Mutations in a minibinder against Coemansia profilin

The target is profilin from Coemansia.

Target sequence: MSGWDQYVQQIASMGGVEKVAIVGEYHDASTNAVQKSVWAKNSGFKDDAASTKCLLDLLDFQNNIPTFQASGIYPEPNVKFMFVRPDENYIVGKKNQDTLYVVSFKQGVFVVIHNSEGVAGNILNTVNKLADHIRTSYGA

Starting binder sequence: NPSSLSESERRELERELDELFDRYFDIFREIIRNPGAPPSPADSEALREFFTEYFAIIRLLNQ

Predicted complex (target, then binder):
Amino acid sequence: MSGWDQYVQQIASMGGVEKVAIVGEYHDASTNAVQKSVWAKNSGFKDDAASTKCLLDLLDFQNNIPTFQASGIYPEPNVKFMFVRPDENYIVGKKNQDTLYVVSFKQGVFVVIHNSEGVAGNILNTVNKLADHIRTSYGA
Amino acid sequence: NPSSLSESERRELERELDELFDRYFDIFREIIRNPGAPPSPADSEALREFFTEYFAIIRLLNQ
Repeated sequence: MSGWDQYVQQIASMGGVEKVAIVGEYHDASTNAVQKSVWAKNSGFKDDAASTKCLLDLLDFQNNIPTFQASGIYPEPNVKFMFVRPDENYIVGKKNQDTLYVVSFKQGVFVVIHNSEGVAGNILNTVNKLADHIRTSYGA
Repeated sequence: NPSSLSESERRELERELDELFDRYFDIFREIIRNPGAPPSPADSEALREFFTEYFAIIRLLNQ
């Protein structure tokens, strides 16, 4: 179990949280290669190639705001969230009773979906505080 | 009560949160730099202890 699996488990334990993923970039300094991958997720997200691609595409969310405004956000194939608003480090999407956050920590993103039982401000604050810490921890 | 948390209580909890992150800084840096590697048993236990404390503080801040 990776350290990122513990992050997923802890975030997923919050009430109303159904799906959690961490998607990141790894830059191998010895080969100068960059790889994008799903570092961890709970069983809420499917393992197939189409589902994985949807998650990988969220790494670049900050460059895709106009697309999200025009066409919505697809964290999964054929699952559309309406774009609500951007922020410097995250975006918010809504689909009926579900809420989506994509929260950047520079090397990657947290992708979190919660239902109507979830307390939106609490979940976002919890995830964003972790993302802030990750950014400062890596910069040393 | 419109809020159960005073301004001074909030500031103290945020200070405690900052101190908590500082205490575990080296472990988080290693996990971030090595995303495919499992943490050592000691680091895995330390992460679990971190999250226990983190959720205790953040729950109060989220009131």

All structures and binding effects described here are computed predictions, not experimental findings.

The first mutant carries F21L in binder helix 1, where F21 packs against target L130 and H133. Against the starting design, it likely loses on binding and is dropped. No reliable pose emerges, so any need for the larger ring is only an inference.

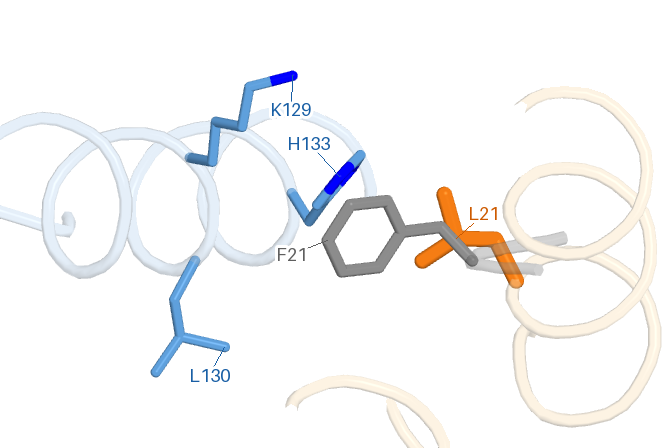
F21L near target K129, L130 and H133, with the old side chain gray, the new one orange and target residues blue. These views use one predicted model apiece and draw its polar contacts as dashes; the discussion ignores those that don't recur across predictions.

The next mutant combines F28L in helix 1 with Y54F and F55M in helix 2. F28 touches target Y7 and H133, Y54 contacts target T126 and L130 and hydrogen-bonds to the T126 backbone, and F55 meets target Q10, M14 and T126. Computed binding is much tighter, and this becomes the running best. L28 keeps H133, F54 lies against T126, K129 and L130, and M55 only grazes the target. Smaller side chains may seat the helices better, but no single mutation can be credited.

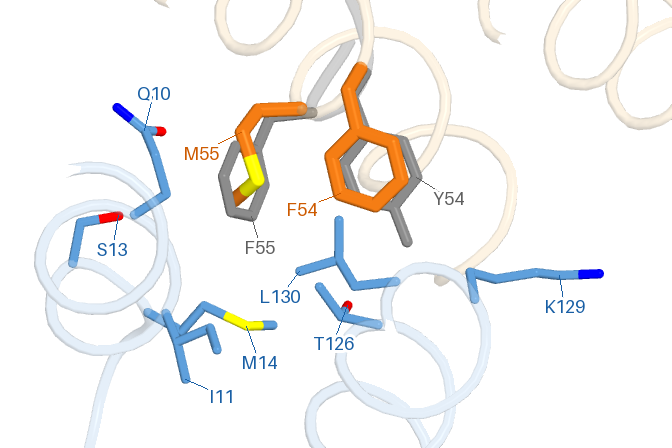
Y54F and F55M near target Q10, M14, T126, K129 and L130.

I32V shortens a helix 1 residue that rests on target W4, I134 and Y138. According to the prediction, the variant binds better than the running best, which it replaces. V32 keeps these partners, while binder F25 and L28 gain contact with Y138. Removing a methyl group may let the helix settle against that tyrosine.

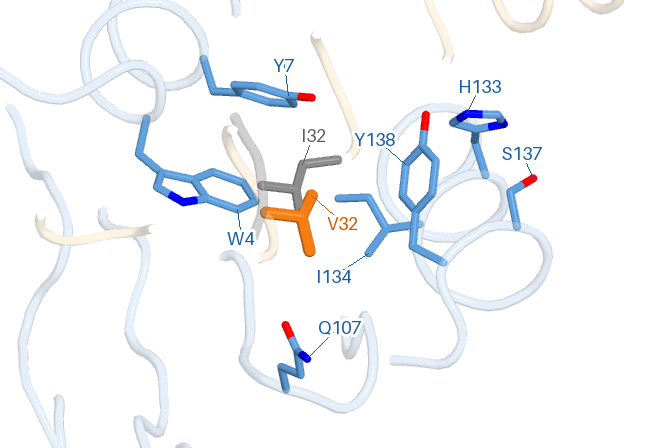
I32V near target W4, I134 and Y138.

P35Y and P39D alter the binder loop, where P35 touches target W39 and P39 touches target S2 and G3; S44Q replaces a helix 2 hydrogen-bond partner of target Q6. Predicted recognition is poorer than in the running best. Y35 adds target Y26 and Q44 bonds to the target M1 backbone, but D39 makes little contact and the side-chain bond to Q6 disappears. These losses may outweigh the gains.

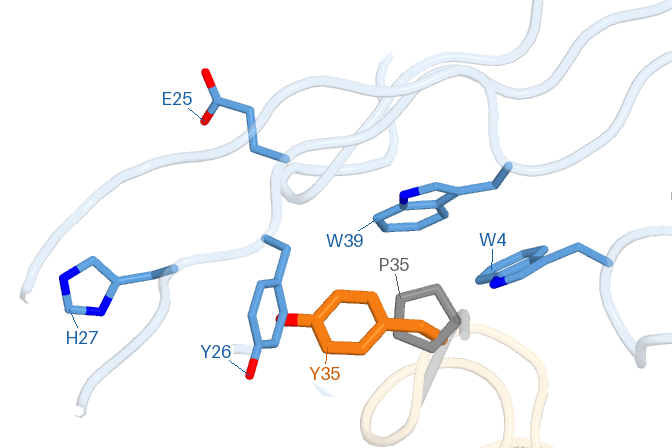
P35Y near target Y26 and W39.

F25D, I31V and P39L change residues that contact target S137 and Y138, G3 and W4, and S2 and G3, respectively. Against the running best, this mutant likely wins on binding, and all three mutations are carried forward. D25 adds a side-chain hydrogen bond to Y138, V31 also reaches target Y7, and L39 pairs its backbone with that of target M1. Unlike proline, leucine has a backbone NH to donate, though the gain belongs to the set.

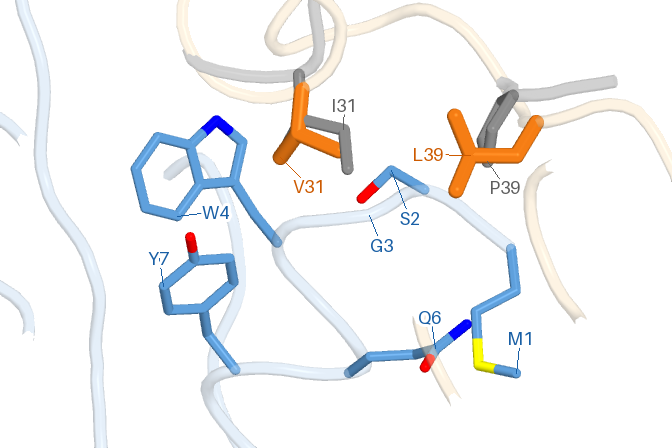
I31V and P39L near target M1, G3, W4 and Y7.

Among the residues changed by E12R, R29E and N34H, only R29 steadily touches the target, at Y138. Computed binding is essentially unaltered, and the running best stands. E29 still lies against Y138, while R12 and H34 make no lasting contact, which fits the tie.

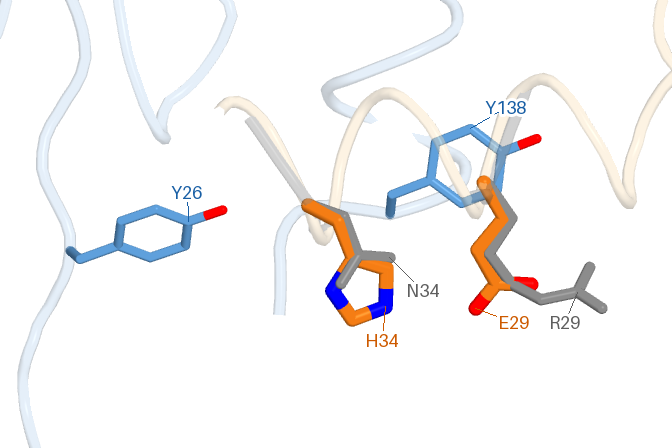
R29E and N34H near target Y26 and Y138.

L28Q puts an amide where leucine packs against target H133 and Y138. According to the prediction, the variant binds worse than the running best. Q28 hydrogen-bonds to H133 and still touches Y138, but that bond probably does not repay the cost of removing water from the amide.

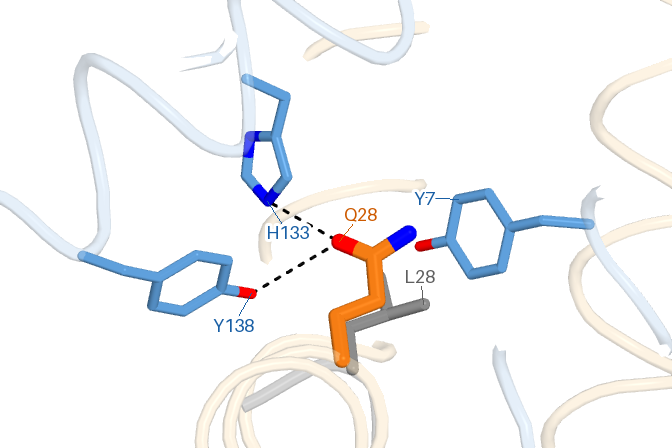
L28Q near target Y7, H133 and Y138.

R29E alone reverses the charge of a binder residue beside target Y138. Predicted recognition is about equal to that of the running best. E29 keeps the contact, suggesting that it relies on the aliphatic stem common to both side chains.

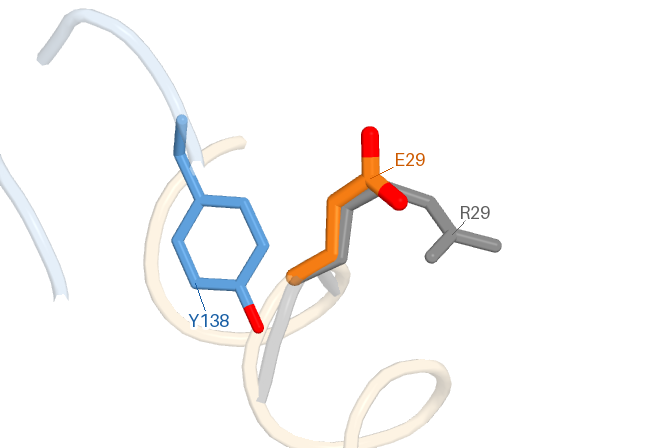
R29E beside target Y138.

R29E next joins A37E and L60R. R29 touches target Y138, loop residue A37 skims target S2 and G3, and L60 in helix 2 has no steady partner. Against the running best, the mutant likely ties on binding. E29 keeps Y138, E37 brushes S2 and R60 stays free, so the added charges appear to be peripheral.

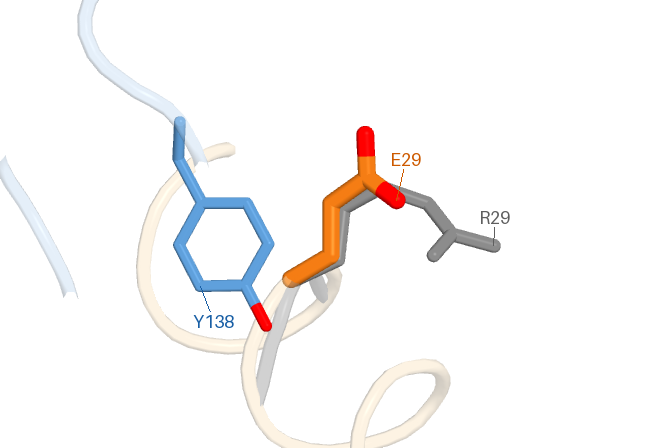
R29E, from the triple mutant, beside target Y138.

A37R places a long, positive side chain where alanine skims target S2 and G3. Computed binding is about the same. R37 is equally marginal and probably faces solvent.

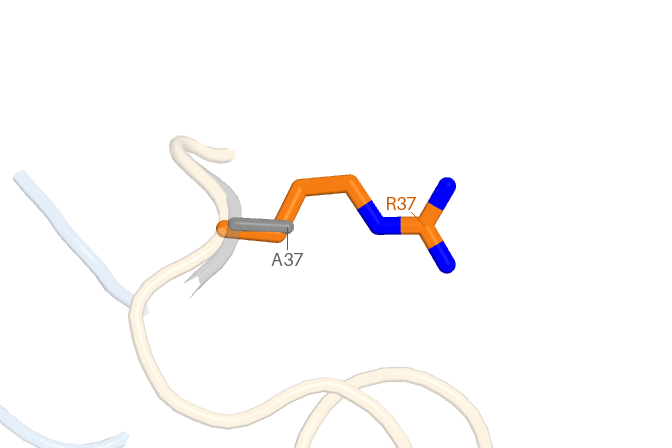
A37R, with no target residue close enough to draw.

L17A, L28M and M55R replace residues that pack against target K129, H133 and Y138, and M14, respectively. According to the prediction, the variant binds far worse than the running best. A17 nearly loses K129, M28 trades H133 for target Y7, and R55 keeps M14 while bonding to target Q10. Lost packing at 17 or a charge beside M14 could be responsible, but neither is isolated.

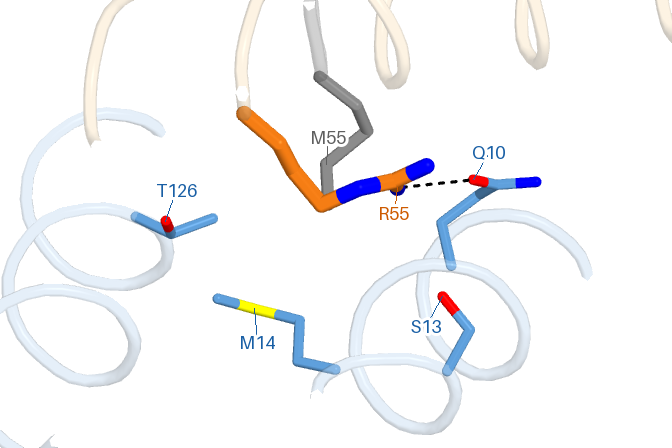
M55R near target Q10, S13, M14 and T126.

E14D, D25S and F51R come together. E14 grazes target K129, D25 bonds to target Y138, and F51 in helix 2 sits among target Q6, Y7, Q10 and L130. Predicted recognition is far poorer than in the running best. No dependable pose is found; burying arginine in the phenylalanine site is a plausible but unproven cause.

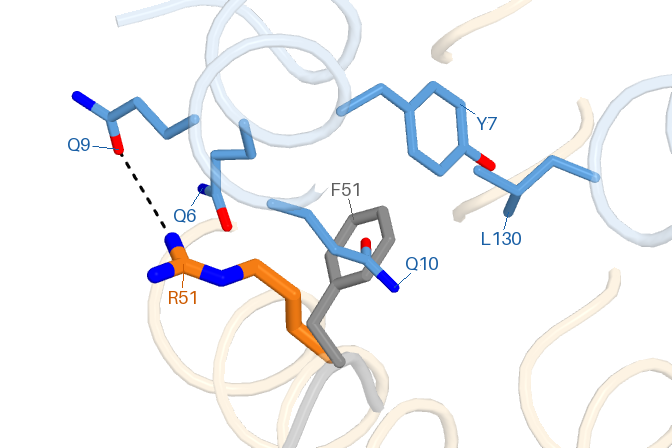
F51R near target Q6, Y7, Q10 and L130.

F21I, D25F and V32I alter helix 1, where F21 touches target H133, D25 bonds to target Y138, and V32 contacts target W4, I134 and Y138. Against the running best, the mutant likely loses on binding. I21 and I32 keep their partners, but F25 touches only target S137, and binder L28 and R29 leave Y138. A looser hold on this tyrosine may explain the loss.

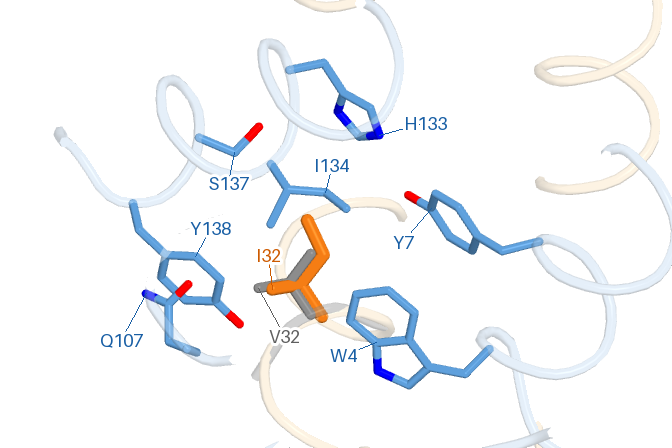
V32I near target W4, I134 and Y138.

F54Q replaces the ring lying against target T126, K129 and L130. Computed binding is weaker. Q54 bonds to the T126 backbone but gives up the packing, and binder D25 loses its bonds to target Y138. A new salt bridge from binder D18 to K129 does not seem to compensate, suggesting that this site needs nonpolar coverage.

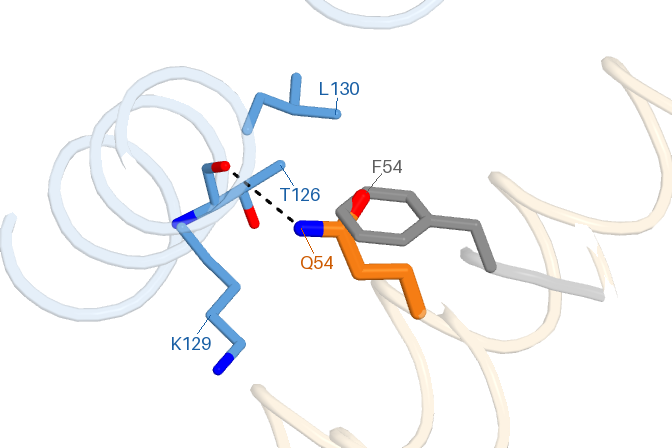
F54Q near target T126, K129 and L130.

F21M, V31I and I58T change residues touching target H133, the G3, W4 and Y7 patch, and T126 and K129, respectively. According to the prediction, the variant binds worse than the running best. M21 keeps H133, but I31 loses Y7, T58 scarcely reaches its partners, and binder D25 again releases target Y138. Any of these losses could contribute.

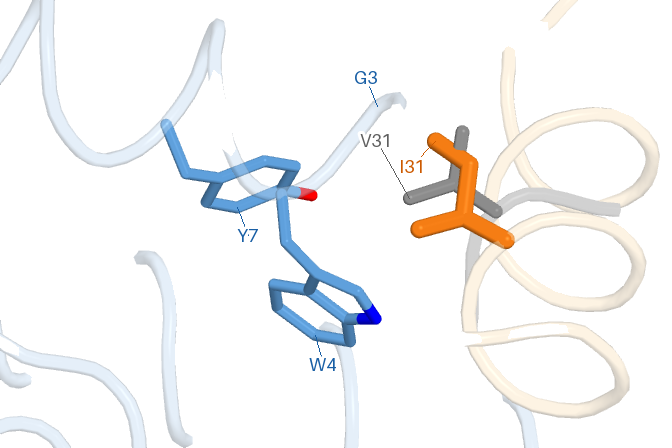
V31I near target G3, W4 and Y7.

A37G, L47I and I58W are combined. A37 skims target S2 and G3, while in helix 2 L47 contacts target G3 and Q6 and I58 contacts target T126 and K129. Predicted recognition is poorer than in the running best. G37 remains marginal and I47 loses G3. W58 adds target N125 and a bond to T126, but binder N62 loses its own T126 bond and its contact with target N122, possibly through crowding by the indole.

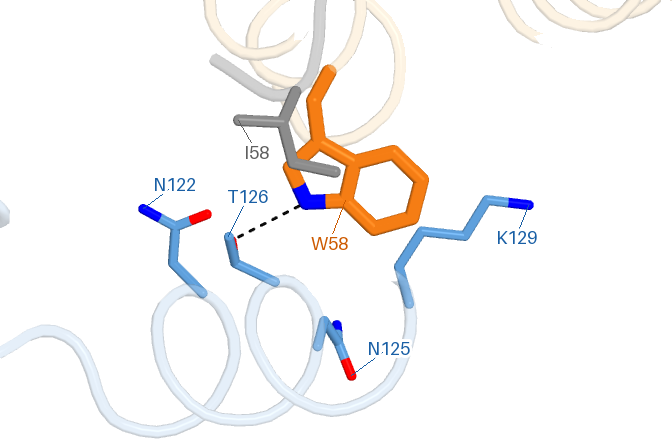
I58W near target N122, N125, T126 and K129.

F51Y adds a hydroxyl to the ring seated among target Q6, Y7, Q10 and L130. Against the running best, it likely loses on binding by a wide margin. Y51 bonds to the Y7 backbone but no longer touches L130. The hydroxyl probably pushes the ring out of a snug nonpolar site.

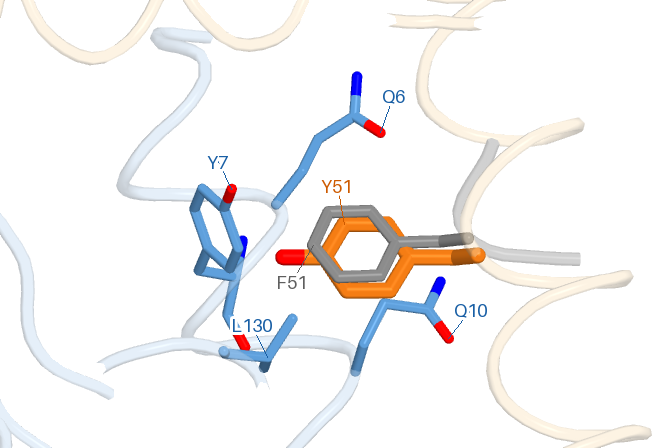
F51Y near target Q6, Y7, Q10 and L130.

L28M, P38M and L47H replace residues that contact target H133 and Y138, graze target M1 and S2, and contact target G3 and Q6, respectively. Computed binding is essentially unaltered. M28 keeps both partners, M38 packs against M1, and H47 adds target Y7 and a bond to Q6. Lost backbone bonds from binder D25 and L39 may offset these gains.

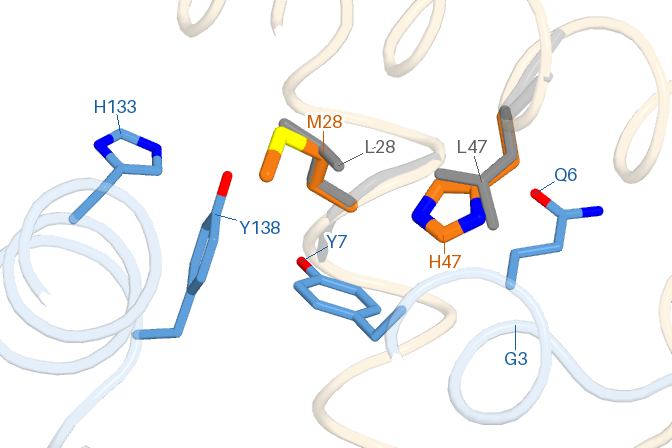
L47H and L28M near target G3, Q6, Y7, H133 and Y138.

E14K, V32I and N62Q are combined. E14 grazes target K129, V32 contacts target W4, I134 and Y138, and N62 touches target N122 and bonds to N125 and T126. According to the prediction, the variant binds worse than the running best. K14 makes no steady contact, and Q62 trades the N125 bond for one to the N122 backbone. I32 keeps its partners, but binder D25 and L28 leave Y138, consistent with the earlier preference for valine, although the causes are not separated.

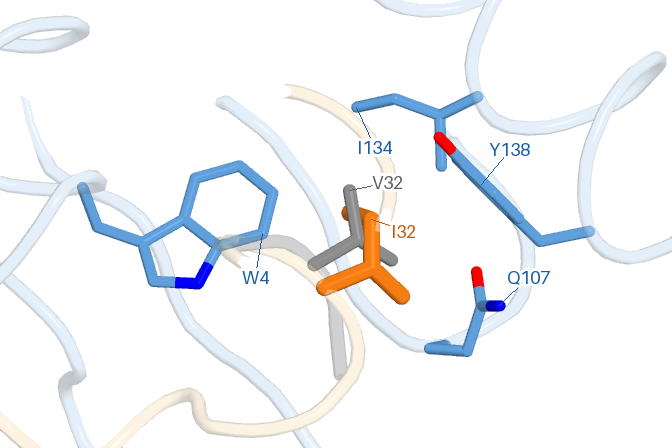
V32I near target W4, I134 and Y138.

The best design overall carries F25D, F28L, I31V, I32V, P39L, Y54F and F55M. It is predicted to bind far better than the starting design, with a confidently modelled interface.

Final binder sequence: NPSSLSESERRELERELDELFDRYDDILREVVRNPGAPLSPADSEALREFFTEFMAIIRLLNQ

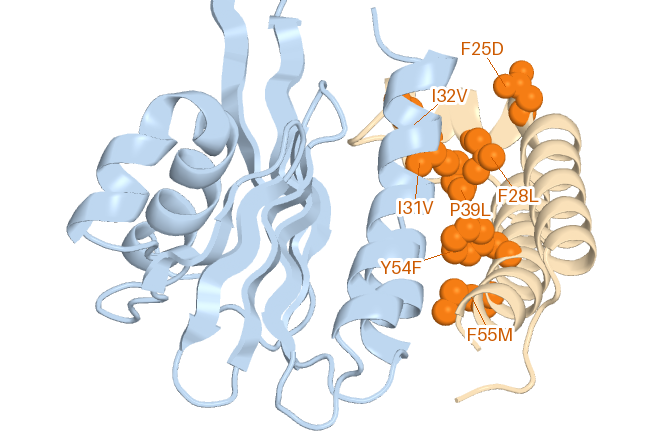
The final complex, with the target pale blue, the binder pale orange and the mutated side chains shown as orange spheres.

The predictions favor a binder that covers the target's N-terminal and C-terminal helices with closely fitted nonpolar side chains. Single mutants support phenylalanine at binder position 51, between target Y7 and L130, at 54, against target T126, K129 and L130, and at 21, beside target H133. They also favor leucine over glutamine at 28, and valine over isoleucine at 32, near target W4, I134 and Y138. Binder D25, V31, L39 and M55 are supported only in combination. Around this core, binder D25, S44 and N62 offer hydrogen bonds to target Y138, Q6, and N125 and T126, respectively, while binder positions 29 and 37 accept either charge. The predictions argue against shrinking F21 and against polar groups at 28, 54 and especially 51, even when they form a new hydrogen bond.